The target was ribonuclease Oy, an RNA-cleaving enzyme from the octocoral order Malacalcyonacea; the sequence used may represent a single domain.

Target sequence: MLFRTNMFYGSFLSLCLCLVLSHVDCWNATNYNYDHFIYTQQWPQSVCDCDESNDGHCRIPQDVKTWTIHGLWPTLGKTENPSYCNRSWPFEESQILNIEDKMEIYWPSLLTSSHNSRISFWEHEWKKHGTCCTDMSSLNSEHKYFDTGLQLNRKYDILSMLNDAKIVPSKTATYKLDDFREAVQKKTGHKPILHCCKKDSKQRVQEIMICMDKKLNLIDCKEEDEECTNDASVFYEPLNPW

The binder began as a 63-residue miniprotein with three helices: MDRFERVDEAGDRVYRRLRRFGLRVTQRRFERALQRYIDRHGLGIDDPALRRDLRRFAYRLFR

In silico complex, binder last:
């Protein structure tokens, strides 16, 4: 009788006290407030063609041959992404030197200016997004974050998925928006998100996003397509490297 | 806090506002709205060329 009463009473009070005093507040202050990932790949030609800048600072490097990485984004529901979760954790190029050649091919910055470099793009992706998912052992350093992003680009090769559905880059052919969605869903088993851009009266596929759980297994994306007009033709033009 | 981070966070606010009004988010519309936000709030950025580069970079990365 006394042993059961003491154990139940002590355990119950200890749990209640932790929850009341600060346990929940400590947990909420950890900056790991996300429930899935959006992994975004971009078509470099569409990114540069939709650039409305007059200064011509969007360029496709010669070695870029495929869909490239925009980012791997910890995301909470549909409403908001956590961001800048540890401002004391800087980006350091020295941490990725051994993968930097791959980064320039598969995760290039397409912007070329004296104020915005490939380093600025990678620094942004780490500081804004990478610092928000360091609770995962596979993502708990700058190097692991970028190396995992590179591995995902090769594992989920958008160019190959589209090619298998006969969706190939062309200056003249156009496709339906659902052609892209169905090609990706056939290969992944899961609904993607599409992002379009429009310039010079042409709608172009700009980004394709796939969603993953906190074990990096594919799941359906719940979010809606962005900037896409469903009944209009979609261009997917060949890369024109600089 | 770094100046680009302030501009990027302002970009997130501008993007959400344009979407709430049902507006298609073009680069021109986003950059104009962000320019007006920076002009109104200062954000510690005085060089026009730097402001343009930061807005263009923020447009590419506001997600």
């Amino acid at each position: 009788m006394l042993f059961r009463t003491n154990m139940f009473y002590g355990s119950f009070l200890s749990l209640c006290l932790c929850l009341v005093l600060s346990h929940v507040d400590c947990w909420n202050a950890t900056n790991y407030n996300y429930d899935h990932f959006i992994y975004t790949q971009q078509w470099p030609q569409s990114v540069c063609d939709c650039d409305e800048s007059n200064d011509g600072h969007c360029r496709i490097p010669q070695d870029v041959k495929t869909w490239t990485i925009h980012g791997l984004w910890p995301t909470l529901g549909k409403t908001e992404n956590p961001s800048y979760c540890n401002r004391s954790w800087p980006f350091e190029e020295s941490q990725i030197l051994n993968i930097e050649d791959k980064m320039e091919i598969y995760w290039p910055s397409l912007l070329t200016s004296s104020h915005n470099s490939r380093i600025s793009f990678w620094e942004h992706e780490w500081k804004k997004h990478g610092t928000c998912c360091t609770d995962m052992s596979s993502l708990n350093s700058e190097h692991k974050y970028f190396d995992t992003g590179l591995q995902l680009n090769r594992k989920y090769d958008i160019l190959s998925m589209l090619n298998d559905a006969k969706i190939v880059p062309s200056k003249t052919a156009t496709y339906k928006l659902d052609d892209f969605r169905e090609a990706v869903q056939k290969k992944t088993g899961h609904k993607p998100i599409l992002h379009c851009c429009k310039k010079d009266s042409k709608q172009r596929v700009q980004e394709i996003m796939i969603c993953m759980d906190k074990k990096l297994n594919l799941i359906d994306c719940k979010e809606e397509d962005e900037e896409c007009t469903n009944d209009a033709s979609v261009f997917y033009e060949p890369l024109n490297p600089w | 806090m770094d100046r680009f981070e302030r501009v990027d966070e302002a970009g997130d606010r501008v993007y959400r506002r344009l979407r709430r009004f049902g507006l298609r988010v073009t680069q021109r519309r986003f950059e104009r709205a962000l320019q007006r936000y920076i002009d109104r709030h200062g954000l510690g950025i005085d060089d026009p060329a730097l402001r343009r580069d930061l807005r263009r970079f923020a447009y590419r990365l506001f997600r």

The site on the target combined aromatic and hydrophobic side chains, including His70, Leu111, His115, Phe121 and His124, with charged surroundings. Arg87, Lys127 and Lys128 supplied positive charge, while the loops carrying Asp51, Glu52, Glu226 and Glu227 supplied negative charge. All structures and effects on binding described here came from computational prediction, not from measurements at the bench.

## Design 1: R19N+L50S

With R19N+L50S, predicted affinity fell below that of the starting design. Binder Arg19 had formed a salt bridge with target Glu227, and binder Leu50 had rested against target His115. Neither replacement kept a steady contact, and the binder adopted a different pose. Losing either the charge or the hydrophobic surface could have been responsible. The starting design was retained.

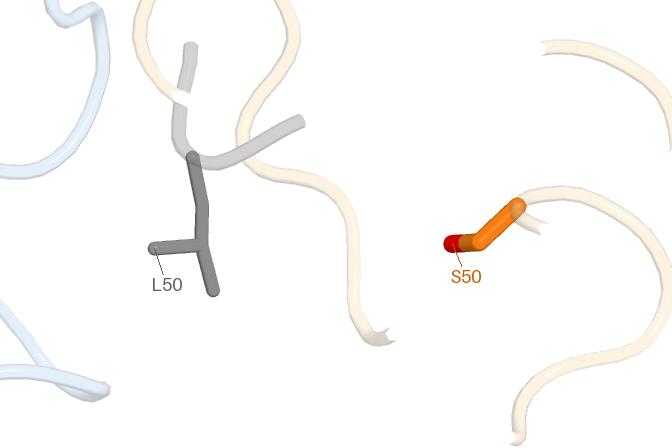
L50S, with the old binder laid onto the new pose and no target residue near enough to draw; close-ups show old side chains in gray, new ones in orange and target residues in blue. Only one of the repeated predictions is pictured each time, with dashes for its possible hydrogen bonds; the text goes by what most predictions agree on, which may be fewer bonds.

## Design 2: I45S+F57W+L61Q

I45S+F57W+L61Q was predicted to bind far worse, and the binder could not be placed reliably. Binder Ile45 had no steady target contact, but Phe57 had lain against target Leu111, Asn116, Ser120 and Phe121, and binder Leu61 against target His70, Phe121 and His124. A bulkier ring and a polar amide may have suited this largely hydrophobic patch poorly, although their effects could not be separated. The mutations were dropped.

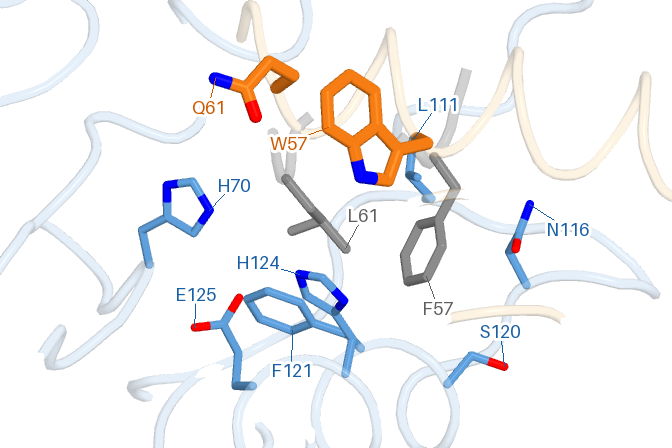
F57W and L61Q laid onto the earlier pose, near target His70, Leu111, Phe121 and His124.

## Design 3: M1Q

M1Q was predicted to destabilize the complex greatly, leaving no trustworthy pose. Binder Met1 had only grazed target Arg87, so the contacts did not explain so large an effect. The starting design remained the best design so far.

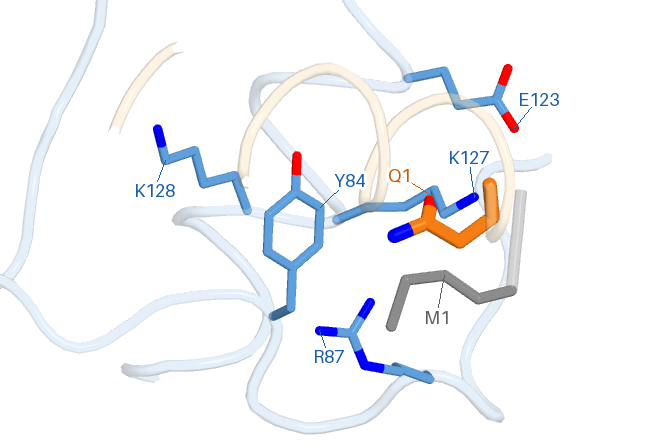
M1Q laid onto the earlier pose, near target Tyr84, Arg87 and Lys127.

## Design 4: M1Q+R3D+D12Q

Predicted affinity rose with M1Q+R3D+D12Q, which became the best design so far. Binder Gln1 grazed target Arg87 as methionine had, position 3 stayed out of steady contact, and Gln12 only brushed target Lys128 where Asp12 had made a salt bridge.

Elsewhere, binder Glu5 settled against target Arg87 but lost its salt bridge to Lys127. Binder Gln27 gained a hydrogen bond to target Ser53, and binder Arg24 stopped leaning on target Glu227. Aspartate near a helix's N-terminus often favors the fold, so R3D may have helped indirectly, but no mutation could be credited individually. M1Q, so costly alone, was tolerated in this company.

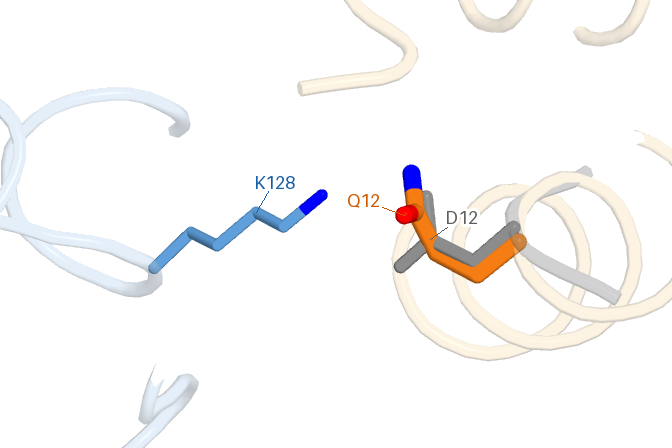
D12Q beside target Lys128.

## Design 5: F21D

F21D left predicted affinity essentially unchanged. Neither phenylalanine nor aspartate at this position in the binder's first helix made steady contact with the target, which probably explains why such a drastic chemical change mattered so little. It was not carried forward.

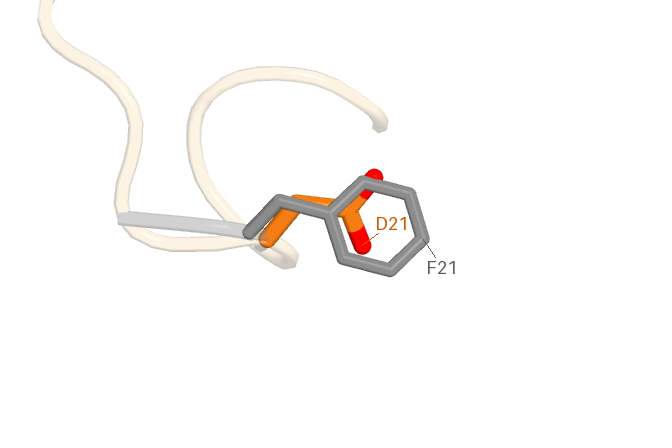
F21D, with no target residue close enough to draw.

## Design 6: Q27R

Q27R was predicted to bind worse and was discarded. Binder Gln27, in the second helix, had lain against target Glu52 and hydrogen-bonded to its backbone and to Asp51 and Ser53. Arginine instead bonded to the backbone of target Cys50 and, through its own backbone, to Glu227. The pose shifted, and among other rearrangements binder Asp2 lost its salt bridge to target Lys127. An acidic loop might seem to invite arginine, but glutamine's reach and its ability both to donate and to accept hydrogen bonds apparently fitted better.

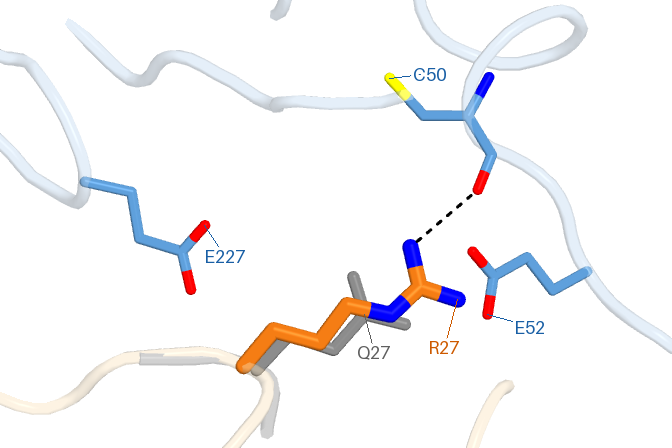
Q27R near target Cys50, Glu52 and Glu227, with the old binder laid onto the new pose.

## Design 7: D2T+R24K+L50F

Under D2T+R24K+L50F, predicted affinity fell sharply and no dependable pose emerged. Binder Asp2 had paired with target Lys127, despite lying near the like-charged Glu123. Binder Arg24 had paired with target Glu227, and binder Leu50 had rested on target His115. Threonine removed a charge, lysine offered fewer hydrogen-bond donors, and phenylalanine added bulk. Any of these might have contributed, and none was kept.

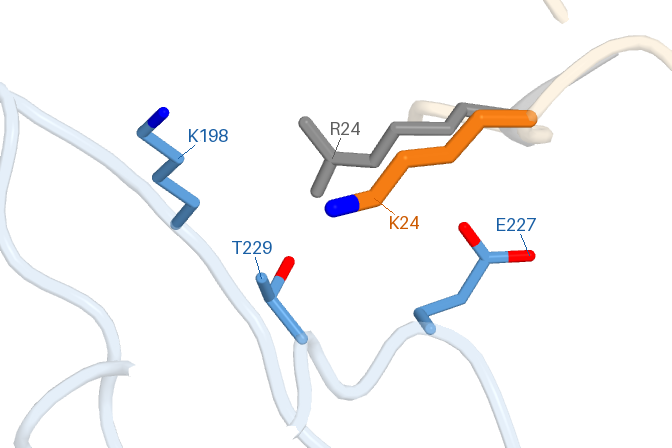
R24K laid onto the earlier pose, near target Lys198, Glu227 and Thr229.

## Design 8: F4Y

F4Y was predicted to destabilize the complex and was set aside. Like phenylalanine, binder Tyr4 lay against target His124, and it added a hydrogen bond to that residue. Binder Glu5 regained its salt bridge to target Lys127 but no longer rested against Arg87. One possible reading is that the new bond did not repay the cost of taking a hydroxyl out of water.

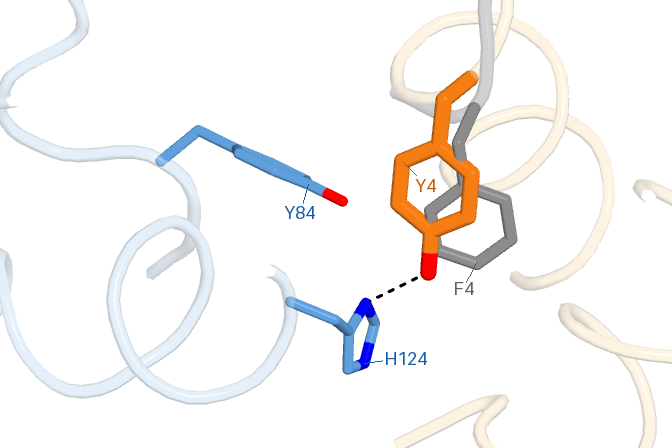
F4Y beside target Tyr84 and His124.

## Design 9: R55L+L61F

R55L+L61F was predicted to bind better and became the best design so far. Binder position 55 had no steady target contact before or after. Binder Phe61 kept leucine's contacts with target His70 and Phe121, reached Leu111, and met His124 through a backbone hydrogen bond instead of packing. Binder Arg56 lost a hydrogen bond to target Ser53. The larger ring plausibly filled the hydrophobic patch more fully, although an indirect contribution from R55L could not be excluded.

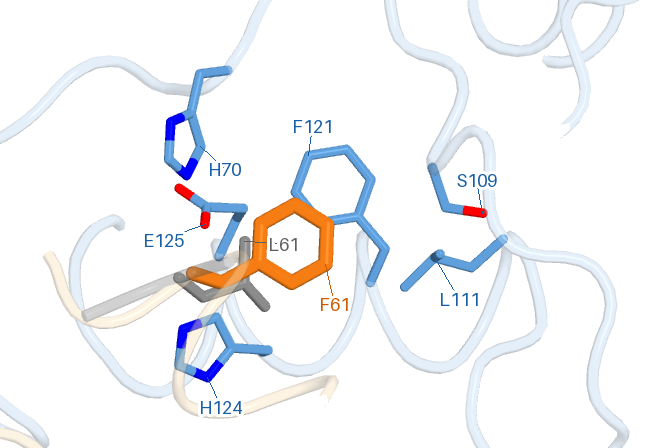
L61F among target His70, Leu111, Phe121 and His124.

## Design 10: D2E+E5N

A large fall in predicted affinity followed D2E+E5N, so neither mutation was adopted. Binder Glu2 kept aspartate's charge but not its salt bridge to target Lys127. Binder Asn5 still touched target Tyr84 but lost glutamate's packing and salt bridge with Arg87. The binder's N-terminal end seemed to need acids that were correctly positioned for these basic residues.

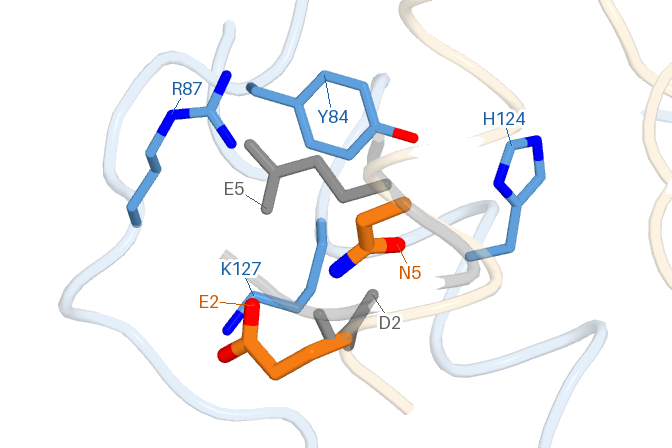
D2E and E5N near target Tyr84, Arg87, His124 and Lys127.

## Design 11: E5Q+R24W+Q27N

E5Q+R24W+Q27N was predicted to bind much worse and was rejected. Binder Gln5 stayed against target Tyr84 but let go of Arg87. Binder Arg24, by then near the like-charged target Lys198, became a tryptophan without steady contact. Binder Asn27 touched target Glu52 but lacked glutamine's hydrogen bonds to that backbone and Ser53. Binder Arg28 and Arg56 also lost their bonds to target Glu52 and Asp51, respectively. With losses in separate regions, the blame could not be assigned.

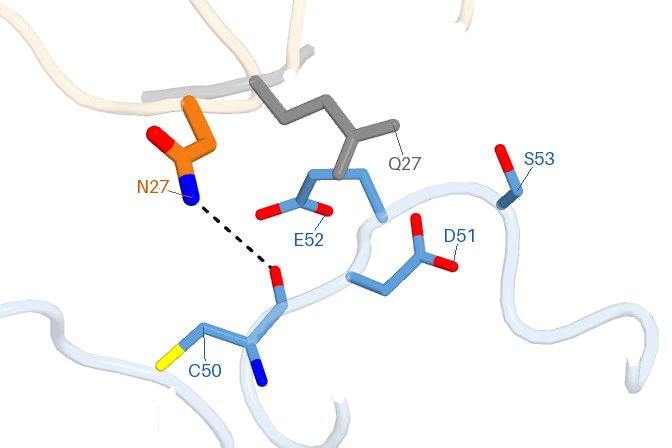
Q27N beside target Cys50, Asp51, Glu52 and Ser53.

## Design 12: E9M+L50T

Predicted affinity fell with E9M+L50T, and the best design so far stood. Binder Met9 preserved glutamate's contact with target Tyr84 but could not replace its salt bridge to Arg87. Binder Thr50 only skimmed target His115, which leucine had pressed against. Either the missing charge or the shorter side chain could account for the result.

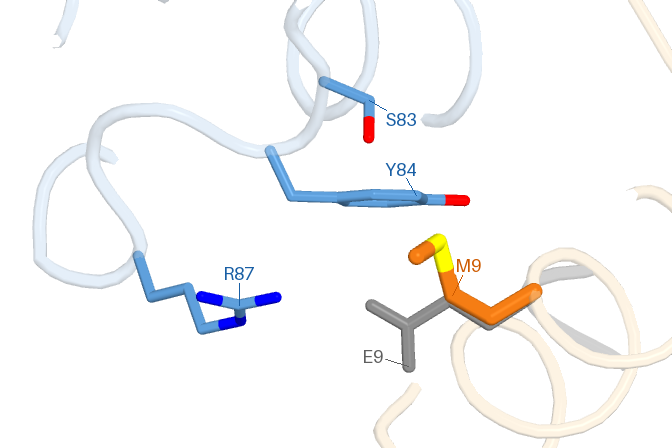
E9M near target Ser83, Tyr84 and Arg87.

## Design 13: F4S+Y15E

F4S+Y15E was predicted to destabilize the complex severely and went no further. In the best design so far, binder Phe4 lay against target His115 and Ser120; the much smaller serine held neither. Binder position 15 had no steady contact in either form. Binder Glu9 also came away from target Tyr84, and binder Gln27 lost its bond to target Ser53. Removing the ring at position 4 was the more direct explanation, though it was not tested alone.

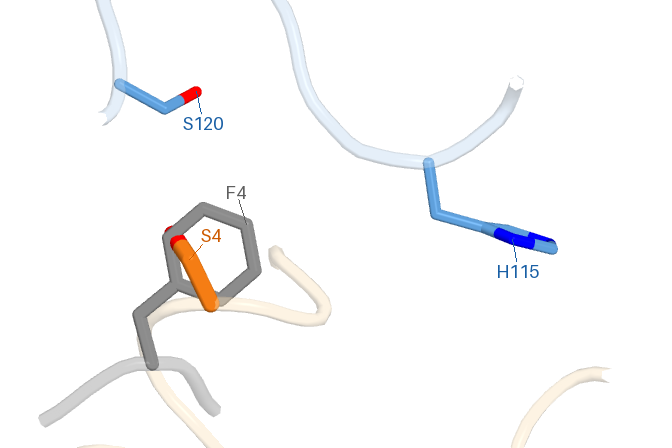
F4S beside target His115 and Ser120.

## Design 14: L50H+F62E

With L50H+F62E, predicted affinity dropped steeply, and both mutations were discarded. Binder His50 lost leucine's contact with target His115. Binder Phe62 had brushed target Lys128, but glutamate made no steady contact despite its complementary charge. The pose shifted, separating binder Asp53 from target His115 and breaking the hydrogen bonds of binder Gln27 and Arg28 to target Ser53 and Glu52. Every replacement of Leu50 had accompanied a predicted loss, but always alongside other mutations.

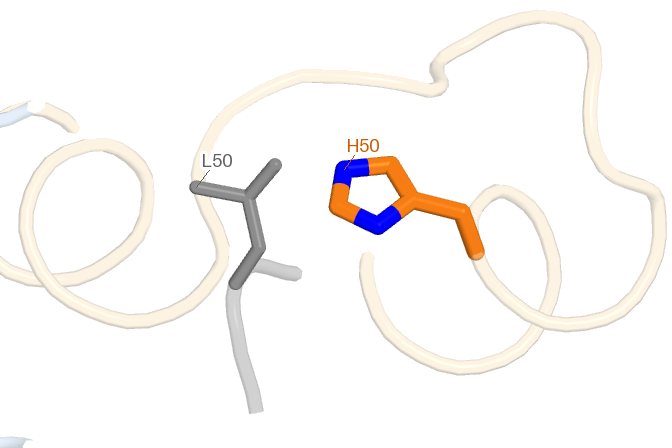
L50H, with the old binder laid onto the new pose and no target residue within drawing range.

## Design 15: Q27N

Q27N on its own was predicted to bind far worse and was not kept. Binder Asn27 lost glutamine's contacts with target Glu52 and Ser53, making a backbone hydrogen bond to Glu227 instead. Binder Arg28 released target Glu52 and binder Glu9 came off target Tyr84, while binder Arg52 gained a salt bridge to target Asp55. Asparagine carries the same amide on a chain one carbon shorter, so reach appeared to matter as much as chemistry.

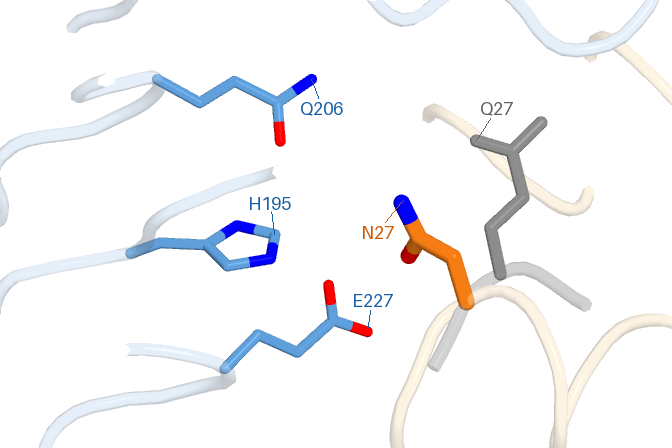
Q27N near target His195, Gln206 and Glu227, with the old binder laid onto the new pose.

## Design 16: R16Y

R16Y lowered predicted affinity, leaving the best design so far in place. Binder Arg16 had formed a salt bridge with target Glu80. Tyrosine lay against Glu80 and hydrogen-bonded to the side chain and backbone of target Asn81. These neutral contacts were apparently worth less than the charge pair they replaced.

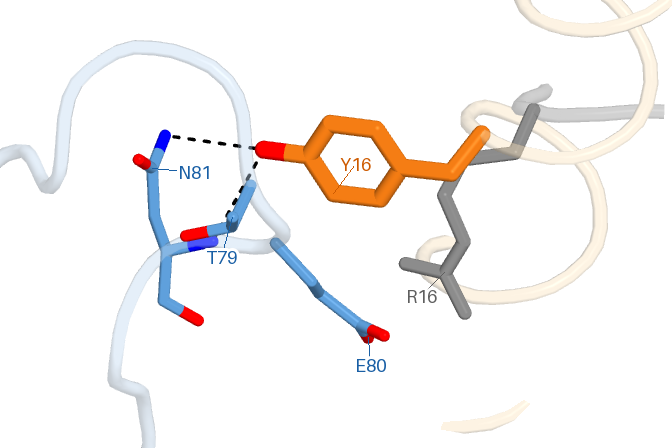
R16Y beside target Thr79, Glu80 and Asn81.

## Design 17: F62H

F62H was predicted to stabilize the complex and was carried forward. Binder Phe62, in the C-terminal loop, had only brushed target Lys128, whereas His62 made a backbone hydrogen bond to it. Because the bond came from the main chain, histidine probably helped indirectly, perhaps by letting the tail settle more favorably.

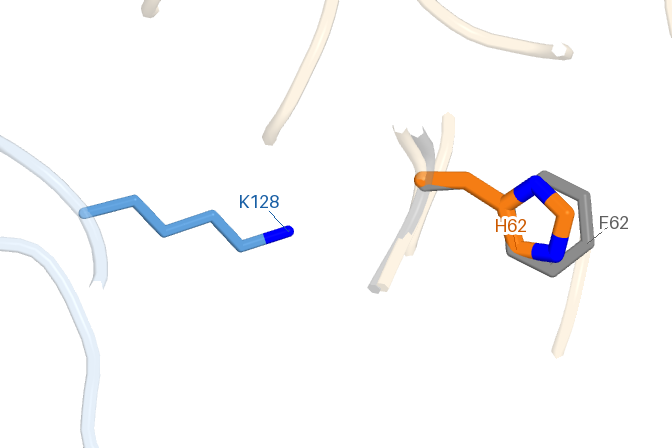
F62H beside target Lys128.

## What the target asks of a binder

Design 17 was the best overall, carrying M1Q+R3D+D12Q+R55L+L61F+F62H. It had a confidently modelled interface and was predicted to bind far better than the starting design.

Final sequence: QDDFERVDEAGQRVYRRLRRFGLRVTQRRFERALQRYIDRHGLGIDDPALRRDLLRFAYRFHR

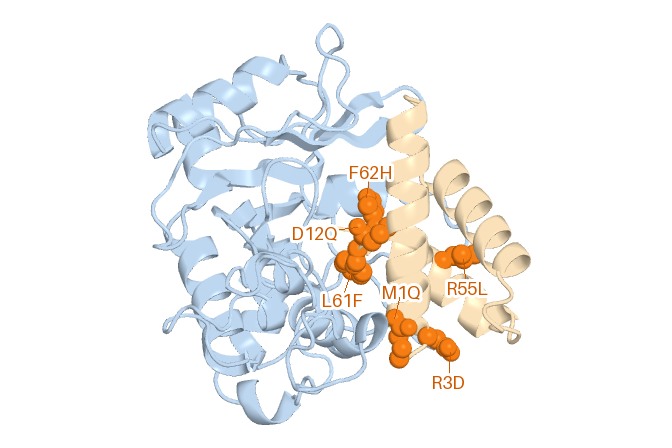
The final complex, with the target in pale blue, the binder in pale orange and side chains that differ from the start as orange spheres.

The predictions favored hydrophobic side chains at the heart of the interface: binder Phe57 and Phe61 against target Phe121 and His124, with binder Phe4 and Leu50 meeting target His115. Around them, they favored well-placed charges, namely binder Asp2 for target Lys127, binder Glu5 and Glu9 for target Arg87, and binder Arg16 for target Glu80. Support for several of these came only from combined mutations. Single mutations gave clearer support for Phe4 over tyrosine, Arg16 over tyrosine, His62 over phenylalanine, and especially Gln27 facing target Asp51, Glu52 and Ser53.

The predictions argued against lengthening or shortening the side chain at binder position 27, placing polar groups on the hydrophobic contacts, or neutralizing the acids facing target Arg87. Binder position 21 tolerated a drastic change, and the salt bridge from position 12 was dispensable in one combination, but extra hydrogen bonds alone did not guarantee higher predicted affinity.